# Side-chain substitutions in a minibinder against a DUF4440 protein

The target is a DUF4440 domain-containing protein from Actinomycetes: MGTAQGDLVAALHEAEQRLQTAVRSGDVEVLDVLMDDRAVYTGPDGRSFTKDEDLTAHRSRALAVDVLDQHDLQVTVVGATGVTRLLASLQGTAAGTPFAARLRYTRTWVHTDGIWRVLAAHASAAPDTLPGLSAAE

The starting design is a 77-residue helical minibinder: SRDERNAIGFVREVFRAAGLGTEEELAAYARNAVSFIASQSPDFFEKLLELYRASEAGDPTAKDQAASLVSAVFMIN

In silico complex, binder last:
Amino acid sequence: MGTAQGDLVAALHEAEQRLQTAVRSGDVEVLDVLMDDRAVYTGPDGRSFTKDEDLTAHRSRALAVDVLDQHDLQVTVVGATGVTRLLASLQGTAAGTPFAARLRYTRTWVHTDGIWRVLAAHASAAPDTLPGLSAAE
Amino acid sequence: SRDERNAIGFVREVFRAAGLGTEEELAAYARNAVSFIASQSPDFFEKLLELYRASEAGDPTAKDQAASLVSAVFMIN
């Protein structure tokens, strides 16, 4: 009888995969379902963005993510609250210019109406990928 | 570095045009953005510097191009 928690954990693993697929494809309809209306994302430069701002960025297609590799996914579920932590390696283009980044994410999720939705997310640069500009200085 | 300082000043102007805060906040956001870009993707940093130089040479589209570049990188959820 101890599978209800495991079902929620498995569903959150699936929700992370759906989110990443939607990010790679710019699928705003899926992103809209996977985010709570109150969601706030804070990026690696410290700026925060609302759900509406995030969806607008995807609709505009200013970013195309060609590769998104997730590593070290850790999932914690307590009641209807979930926390995911992961390392992502990304490659893509922004306005036609190639970029790559390694980002450490923490996302807080809430389970409502049978699905997981992101309520908060934060990304920071992964430590291994911060070679100092001091080598150029 | 000179390149890093030039890039920070340029990104600060881009963020100012977007209305992202007080001058002090814009300076901090620009430093963080350039530090992240330079550490993560040297090719992207080189493109940012190219756009800075184009803006200095009078290209009226350079700031809009830079805005697109830096917005996308920092909104990846």
């Amino acid at each position: 009888m101890g599978t209800a928690q495991g079902d929620l954990v498995a569903a959150l693993h699936e929700a992370e995969q759906r989110l990443q697929t939607a990010v790679r494809s710019g699928d705003v309809e899926v992103l809209d379902v996977l985010m709570d209306d109150r969601a706030v994302y804070t990026g690696p430069d410290g700026r925060s963005f609302t759900k509406d701002e995030d969806l607008t960025a995807h609709r505009s297609r200013a970013l195309a993510v060609d590769v998104l590799d997730q590593h070290d996914l850790q999932v914690t579920v307590v009641g209807a609250t979930g926390v995911t932590r992961l390392l992502a390696s990304l490659q893509g283009t922004a306005a036609g210019t190639p970029f790559a980044a390694r980002l450490r994410y923490t996302r807080t999720w809430v389970h409502t109406d049978g699905i997981w939705r992101v309520l908060a997310a934060h990304a920071s640069a992964a430590p291994d990928t911060l070679p100092g500009l001091s080598a150029a200085e | 570095s000179r390149d890093e300082r030039n890039a920070i000043g340029f990104v600060r102007e881009v963020f100012r045009a977007a209305g992202l805060g007080t001058e002090e906040e814009l300076a901090a956001y620009a430093r963080n953005a350039v530090s992240f870009i330079a550490s993560q993707s040297p090719d992207f940093f080189e493109k940012l510097l190219e756009l800075y130089r184009a803006s200095e040479a009078g290209d009226p589209t350079a700031k809009d191009q830079a805005a697109s570049l830096v917005s996308a990188v920092f909104m990846i959820n």

The site spans several target strands and their neighboring loops and helices. It offers nonpolar side chains such as Leu63, Phe99 and Leu103, exposed backbone groups, and a more polar stretch from Pro44 to Arg47. The binder meets it mainly with helices 2, 3 and 4 and its C-terminal tail. All structures and binding effects here are computed predictions, not experimental measurements.

## K47L

The K47L mutant, altered in helix 3, is expected to be a weaker binder than the start. Binder Lys47 rests against target Thr97, whereas the leucine version cannot be placed reliably. A long, charged side chain may suit this spot better, and lysine stays.

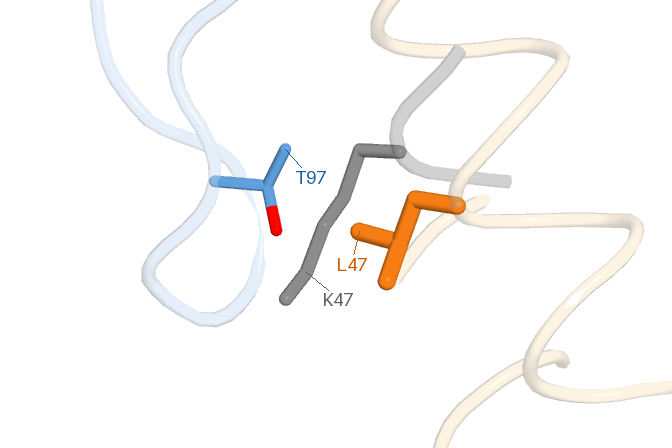
K47L beside target Thr97, with the old side chain in gray, the new one in orange and target residues in blue. These views use one predicted model apiece and draw its polar contacts as dashes; the discussion ignores those that don't recur across predictions.

## A72D

In helix 4, A72D leaves predicted affinity about the same. Alanine sits against target Ala62, Leu63 and Ala94, while aspartate only grazes these and Ala95. The charge may be tolerated because it is hardly buried. The substitution is not kept.

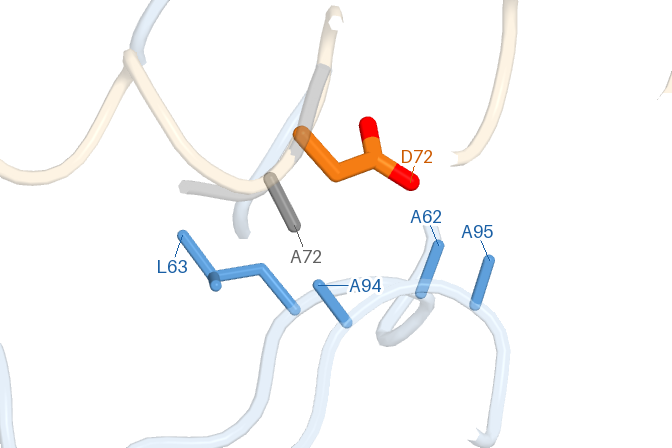
A72D with target Ala62, Leu63, Ala94 and Ala95.

## L69I

The calculation has no clear preference for L69I, also in helix 4. The side chain trades target Thr97 for Ala94 and Ala95, and binder Asn77 gains a hydrogen bond to target Arg107. This looks like an even exchange, and Leu69 remains.

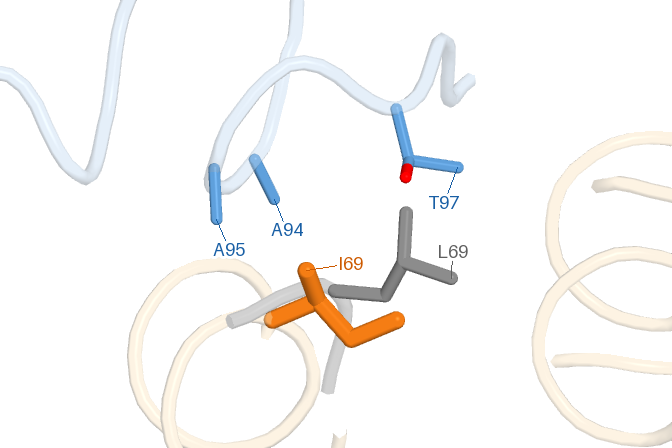
L69I near target Ala94, Ala95 and Thr97.

## Y29E

Y29E, in helix 2, is expected to reduce affinity and is set aside. The tyrosine lies against target Gly46 and Arg47. Glutamate could in principle pair with that arginine, but no dependable arrangement emerges, suggesting that the ring's broad surface matters more than a complementary charge.

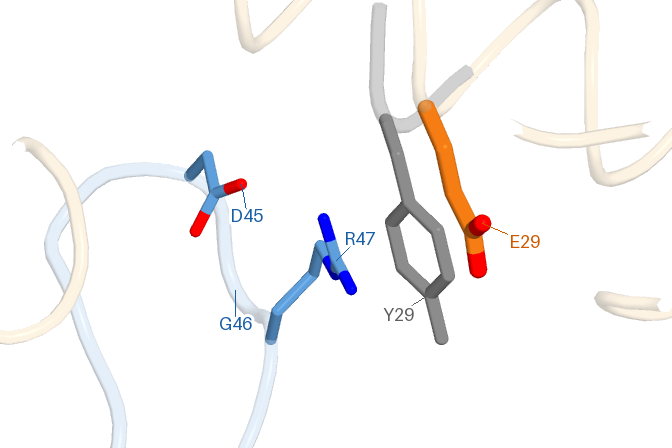
Y29E alongside target Asp45, Gly46 and Arg47.

## Q40Y

The calculation disfavors Q40Y, at the end of helix 2. Glutamine touches target Ala101 and hydrogen-bonds to the backbone of Arg102. The tyrosine's placement is uncertain, but a bulky ring plausibly cannot reproduce that bond to the strand. Gln40 is retained.

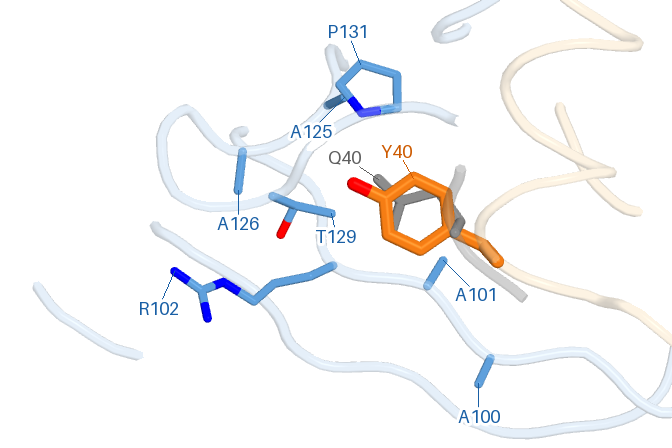
Q40Y with target residues including Ala101, Arg102 and Ala125.

## S41Y

With S41Y, in the loop after helix 2, the mutant is expected to be a much weaker binder. Serine only brushes target Pro98, Phe99 and Ala100, and tyrosine yields no trustworthy pose. Light contact need not mean spare room: the ring may simply be too large here. Serine stays.

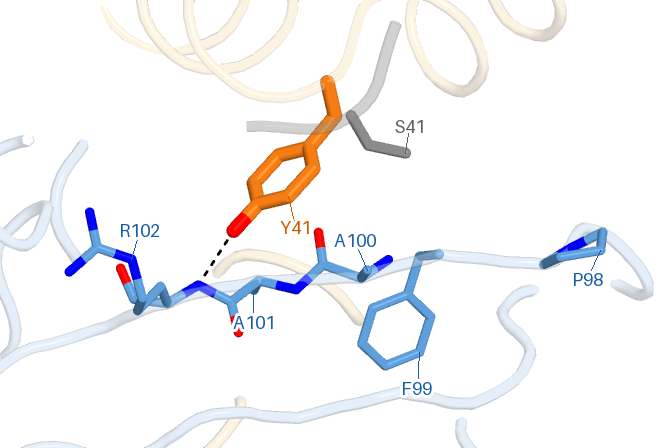
S41Y beside the target stretch from Pro98 to Arg102.

## F74M

F74M, in helix 4, is expected to enhance affinity and enters the working design. Methionine preserves the phenylalanine's contacts with target Pro44 and Asp45 and also reaches Phe49, perhaps because a flexible chain follows the surface better than a rigid ring.

Elsewhere, binder Ala33 meets target Asp45, binder Ser71 hydrogen-bonds to target Arg47, and binder Ile76 reaches target Leu103. Binder Ala72 loses touch with target Ala62.

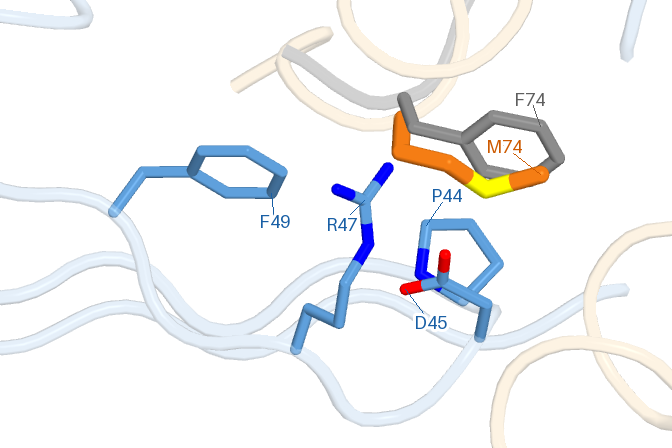
F74M with target Pro44, Asp45, Arg47 and Phe49.

## A72L

Added on top of F74M, A72L is favored by the calculation and is carried forward. Alanine at this stage contacts only target Ala94, while leucine spans Ala57, Ala62, Ala94 and Ala95. These small nonpolar residues apparently leave space for a larger hydrophobic partner. The gain comes even though binder Leu69 parts from target Ala95, and binder Met75 from target Glu53 and Ala57.

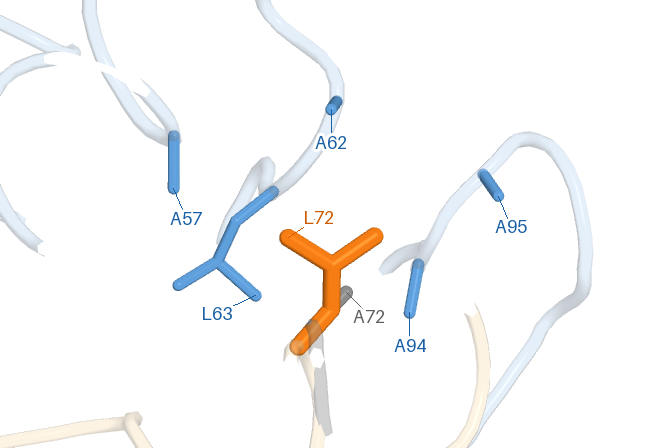
A72L among target Ala57, Ala62, Leu63, Ala94 and Ala95.

## M74N

M74N is expected to bind about as well as the working design. Methionine's packing against target Pro44 and Phe49 gives way to contact with Gly43 and hydrogen bonds to Asp45 and the backbones of Asp45 and Arg47. Among other shifts, binder Ser71 loses its bond to target Arg47. The new polar bonds seem only to repay what is lost, so Met74 stays.

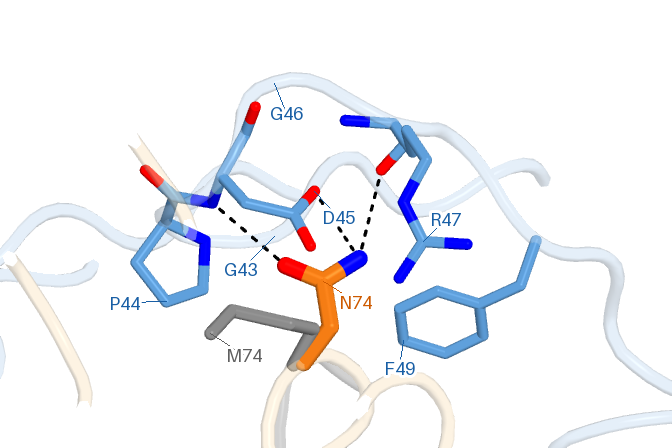
M74N with target Gly43 through Arg47, and Phe49.

## F44Y

Predicted affinity is essentially unchanged by F44Y, in helix 3. Both rings lie against target Ala94, Thr97 and Phe99, and tyrosine adds a hydrogen bond to the Ala94 backbone. The backbone of binder Val70 also bonds to target Arg47. Lost packing may cancel these gains, as binder Leu72 leaves target Ala94 and binder Ile76 leaves target Leu63. The tyrosine is not adopted.

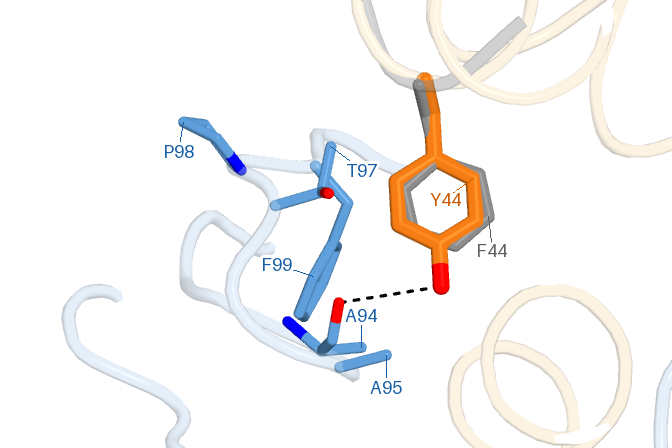
F44Y near target Ala94, Thr97 and Phe99.

## N32D

A weaker binder is expected from N32D, in helix 2. Both side chains touch target Asp45, so the likely cost is placing one negative charge beside another. Binder Ile76 also loses contact with target Leu90. The neutral asparagine is kept.

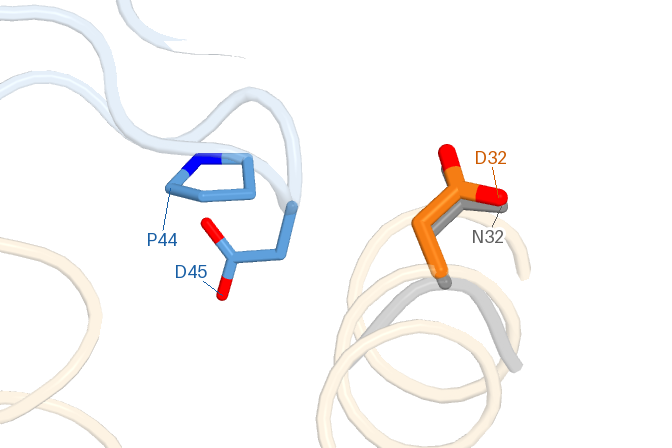
N32D beside target Pro44 and Asp45.

## N77Y

At the C-terminus, N77Y is disfavored by the calculation and is dropped. Asparagine rests on target Tyr41 and hydrogen-bonds to Asp54. Tyrosine touches both, plus target Met35, but lacks the hydrogen bond, which the extra surface apparently cannot replace.

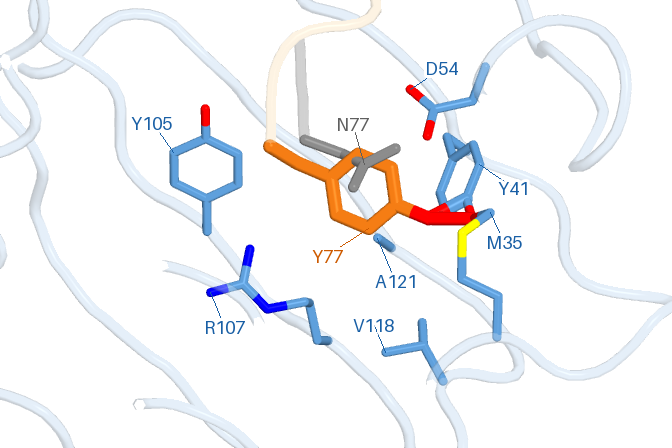
N77Y with target residues including Met35, Tyr41 and Asp54.

## F44V

The F44V mutant is expected to be a much stronger binder and becomes the working design. Of the phenylalanine's target partners, Ala94, Thr97 and Phe99, valine keeps only Phe99. Binder Leu69 now meets target Ala94 and binder Ile76 meets target Leu103, while binder Val73 leaves target Phe99.

The contacts alone do not explain so large a gain. One possibility is that removing the ring lets the neighboring helix settle more comfortably.

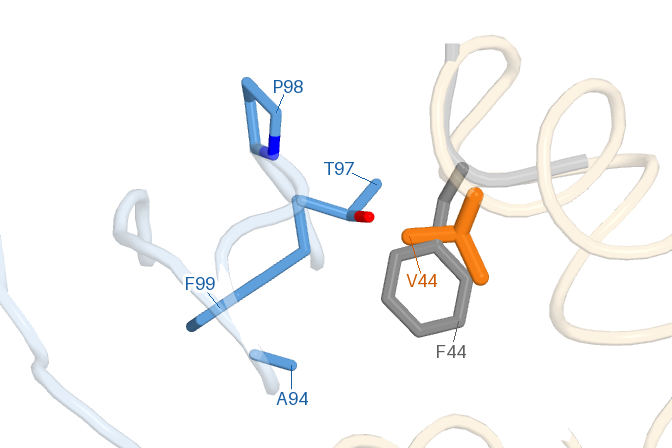
F44V with target Ala94, Thr97, Pro98 and Phe99.

## S41F

S41F is expected to reduce affinity. In the working design, this loop serine hydrogen-bonds to the backbone of target Ala100. Phenylalanine gives that up to lie against target Phe99, Ala101 and Leu103. Along helix 2, binder Tyr29 loses target Gly46, binder Ala33 loses target Asp45, and binder Gln40 swaps target Ala101 for Ala125. Together with S41Y, this suggests that a ring here disturbs the helix's seating. Ser41 remains.

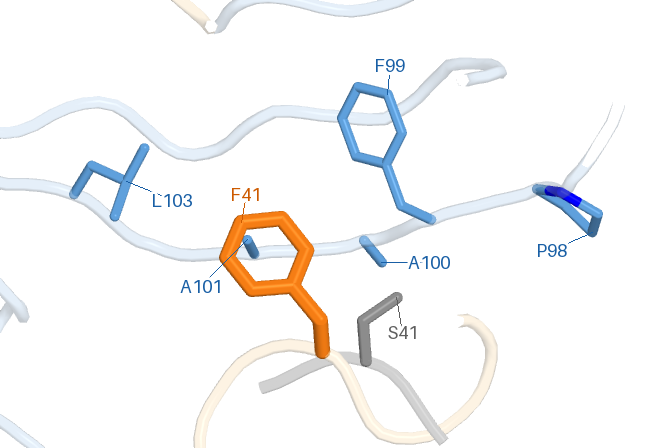
S41F near target Phe99, Ala100, Ala101 and Leu103.

## M75Q

At the end of helix 4, M75Q makes little difference to expected affinity. Glutamine keeps methionine's contacts with target Tyr41 and Phe49 and adds a hydrogen bond to the Glu53 backbone, while binder Ile76 loses target Leu103. Either long, flexible side chain seems to serve, and Met75 is retained.

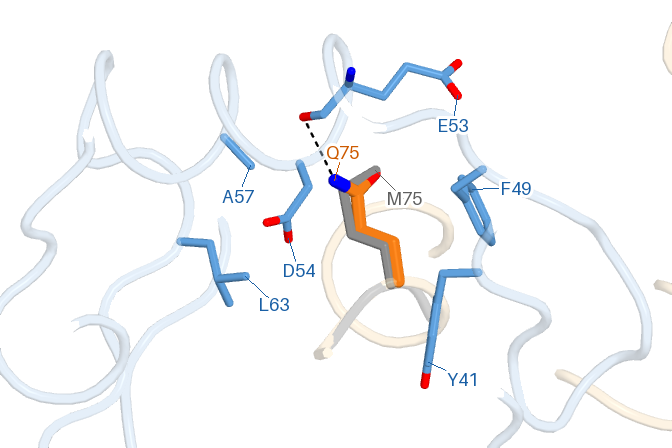
M75Q with target residues including Tyr41, Phe49 and Glu53.

## Y29D

The calculation disfavors Y29D. Tyrosine covers target Gly46 and Arg47, but the short aspartate makes no lasting contact with the target. Binder Met75 regains target Glu53, apparently without making up the loss. As with Y29E, the missing ring is the likely cause, and Tyr29 stays.

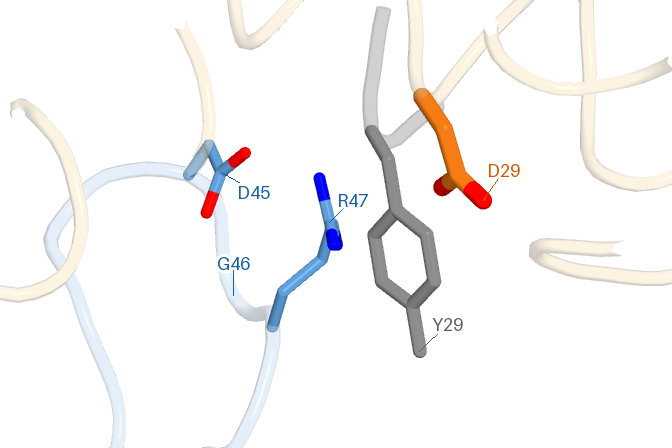
Y29D alongside target Asp45, Gly46 and Arg47.

## The resulting design

The best design in the series combines F44V, A72L and F74M. It is expected to be a much stronger binder than the start, and its interface is modelled with confidence.

Its sequence is: SRDERNAIGFVREVFRAAGLGTEEELAAYARNAVSFIASQSPDVFEKLLELYRASEAGDPTAKDQAASLVSLVMMIN

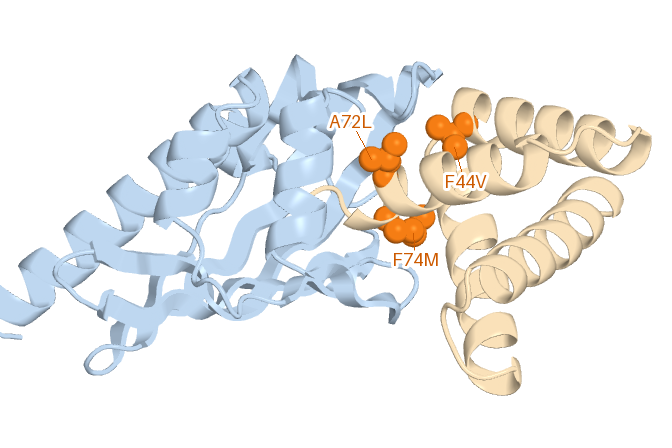
The final complex, with the target in pale blue, the binder in pale orange and the side chains changed by F44V, A72L and F74M as orange spheres.

## What this target wants from a binder

The predictions favor nonpolar side chains sized to their surroundings. On the binder, that means a compact valine at 44 against target Phe99, a leucine at 72 across the target's alanine-rich patch, and a flexible methionine at 74 beside target Pro44 and Phe49. Hydrogen-bonding amides do about as well as methionine at 74 and 75. Binder Phe36 and Ile76 also pack against the target, with Ile76 adding backbone bonds to target Tyr41 and Tyr105, though neither position is varied here.

Around this core, the calculation prefers to keep binder Tyr29 against target Arg47, neutral binder Asn32 beside target Asp45, and binder Lys47 on target Thr97. It also favors the binder's polar Gln40 and Ser41, which bond to the target backbone, and Asn77 at the tail.

The substitutions to avoid, by these predictions, are acids at binder positions 29 and 32, leucine at 47, and aromatic rings at 40, 41 and 77. Rings also trail valine at 44, so touching more of the target is no guarantee of higher predicted affinity.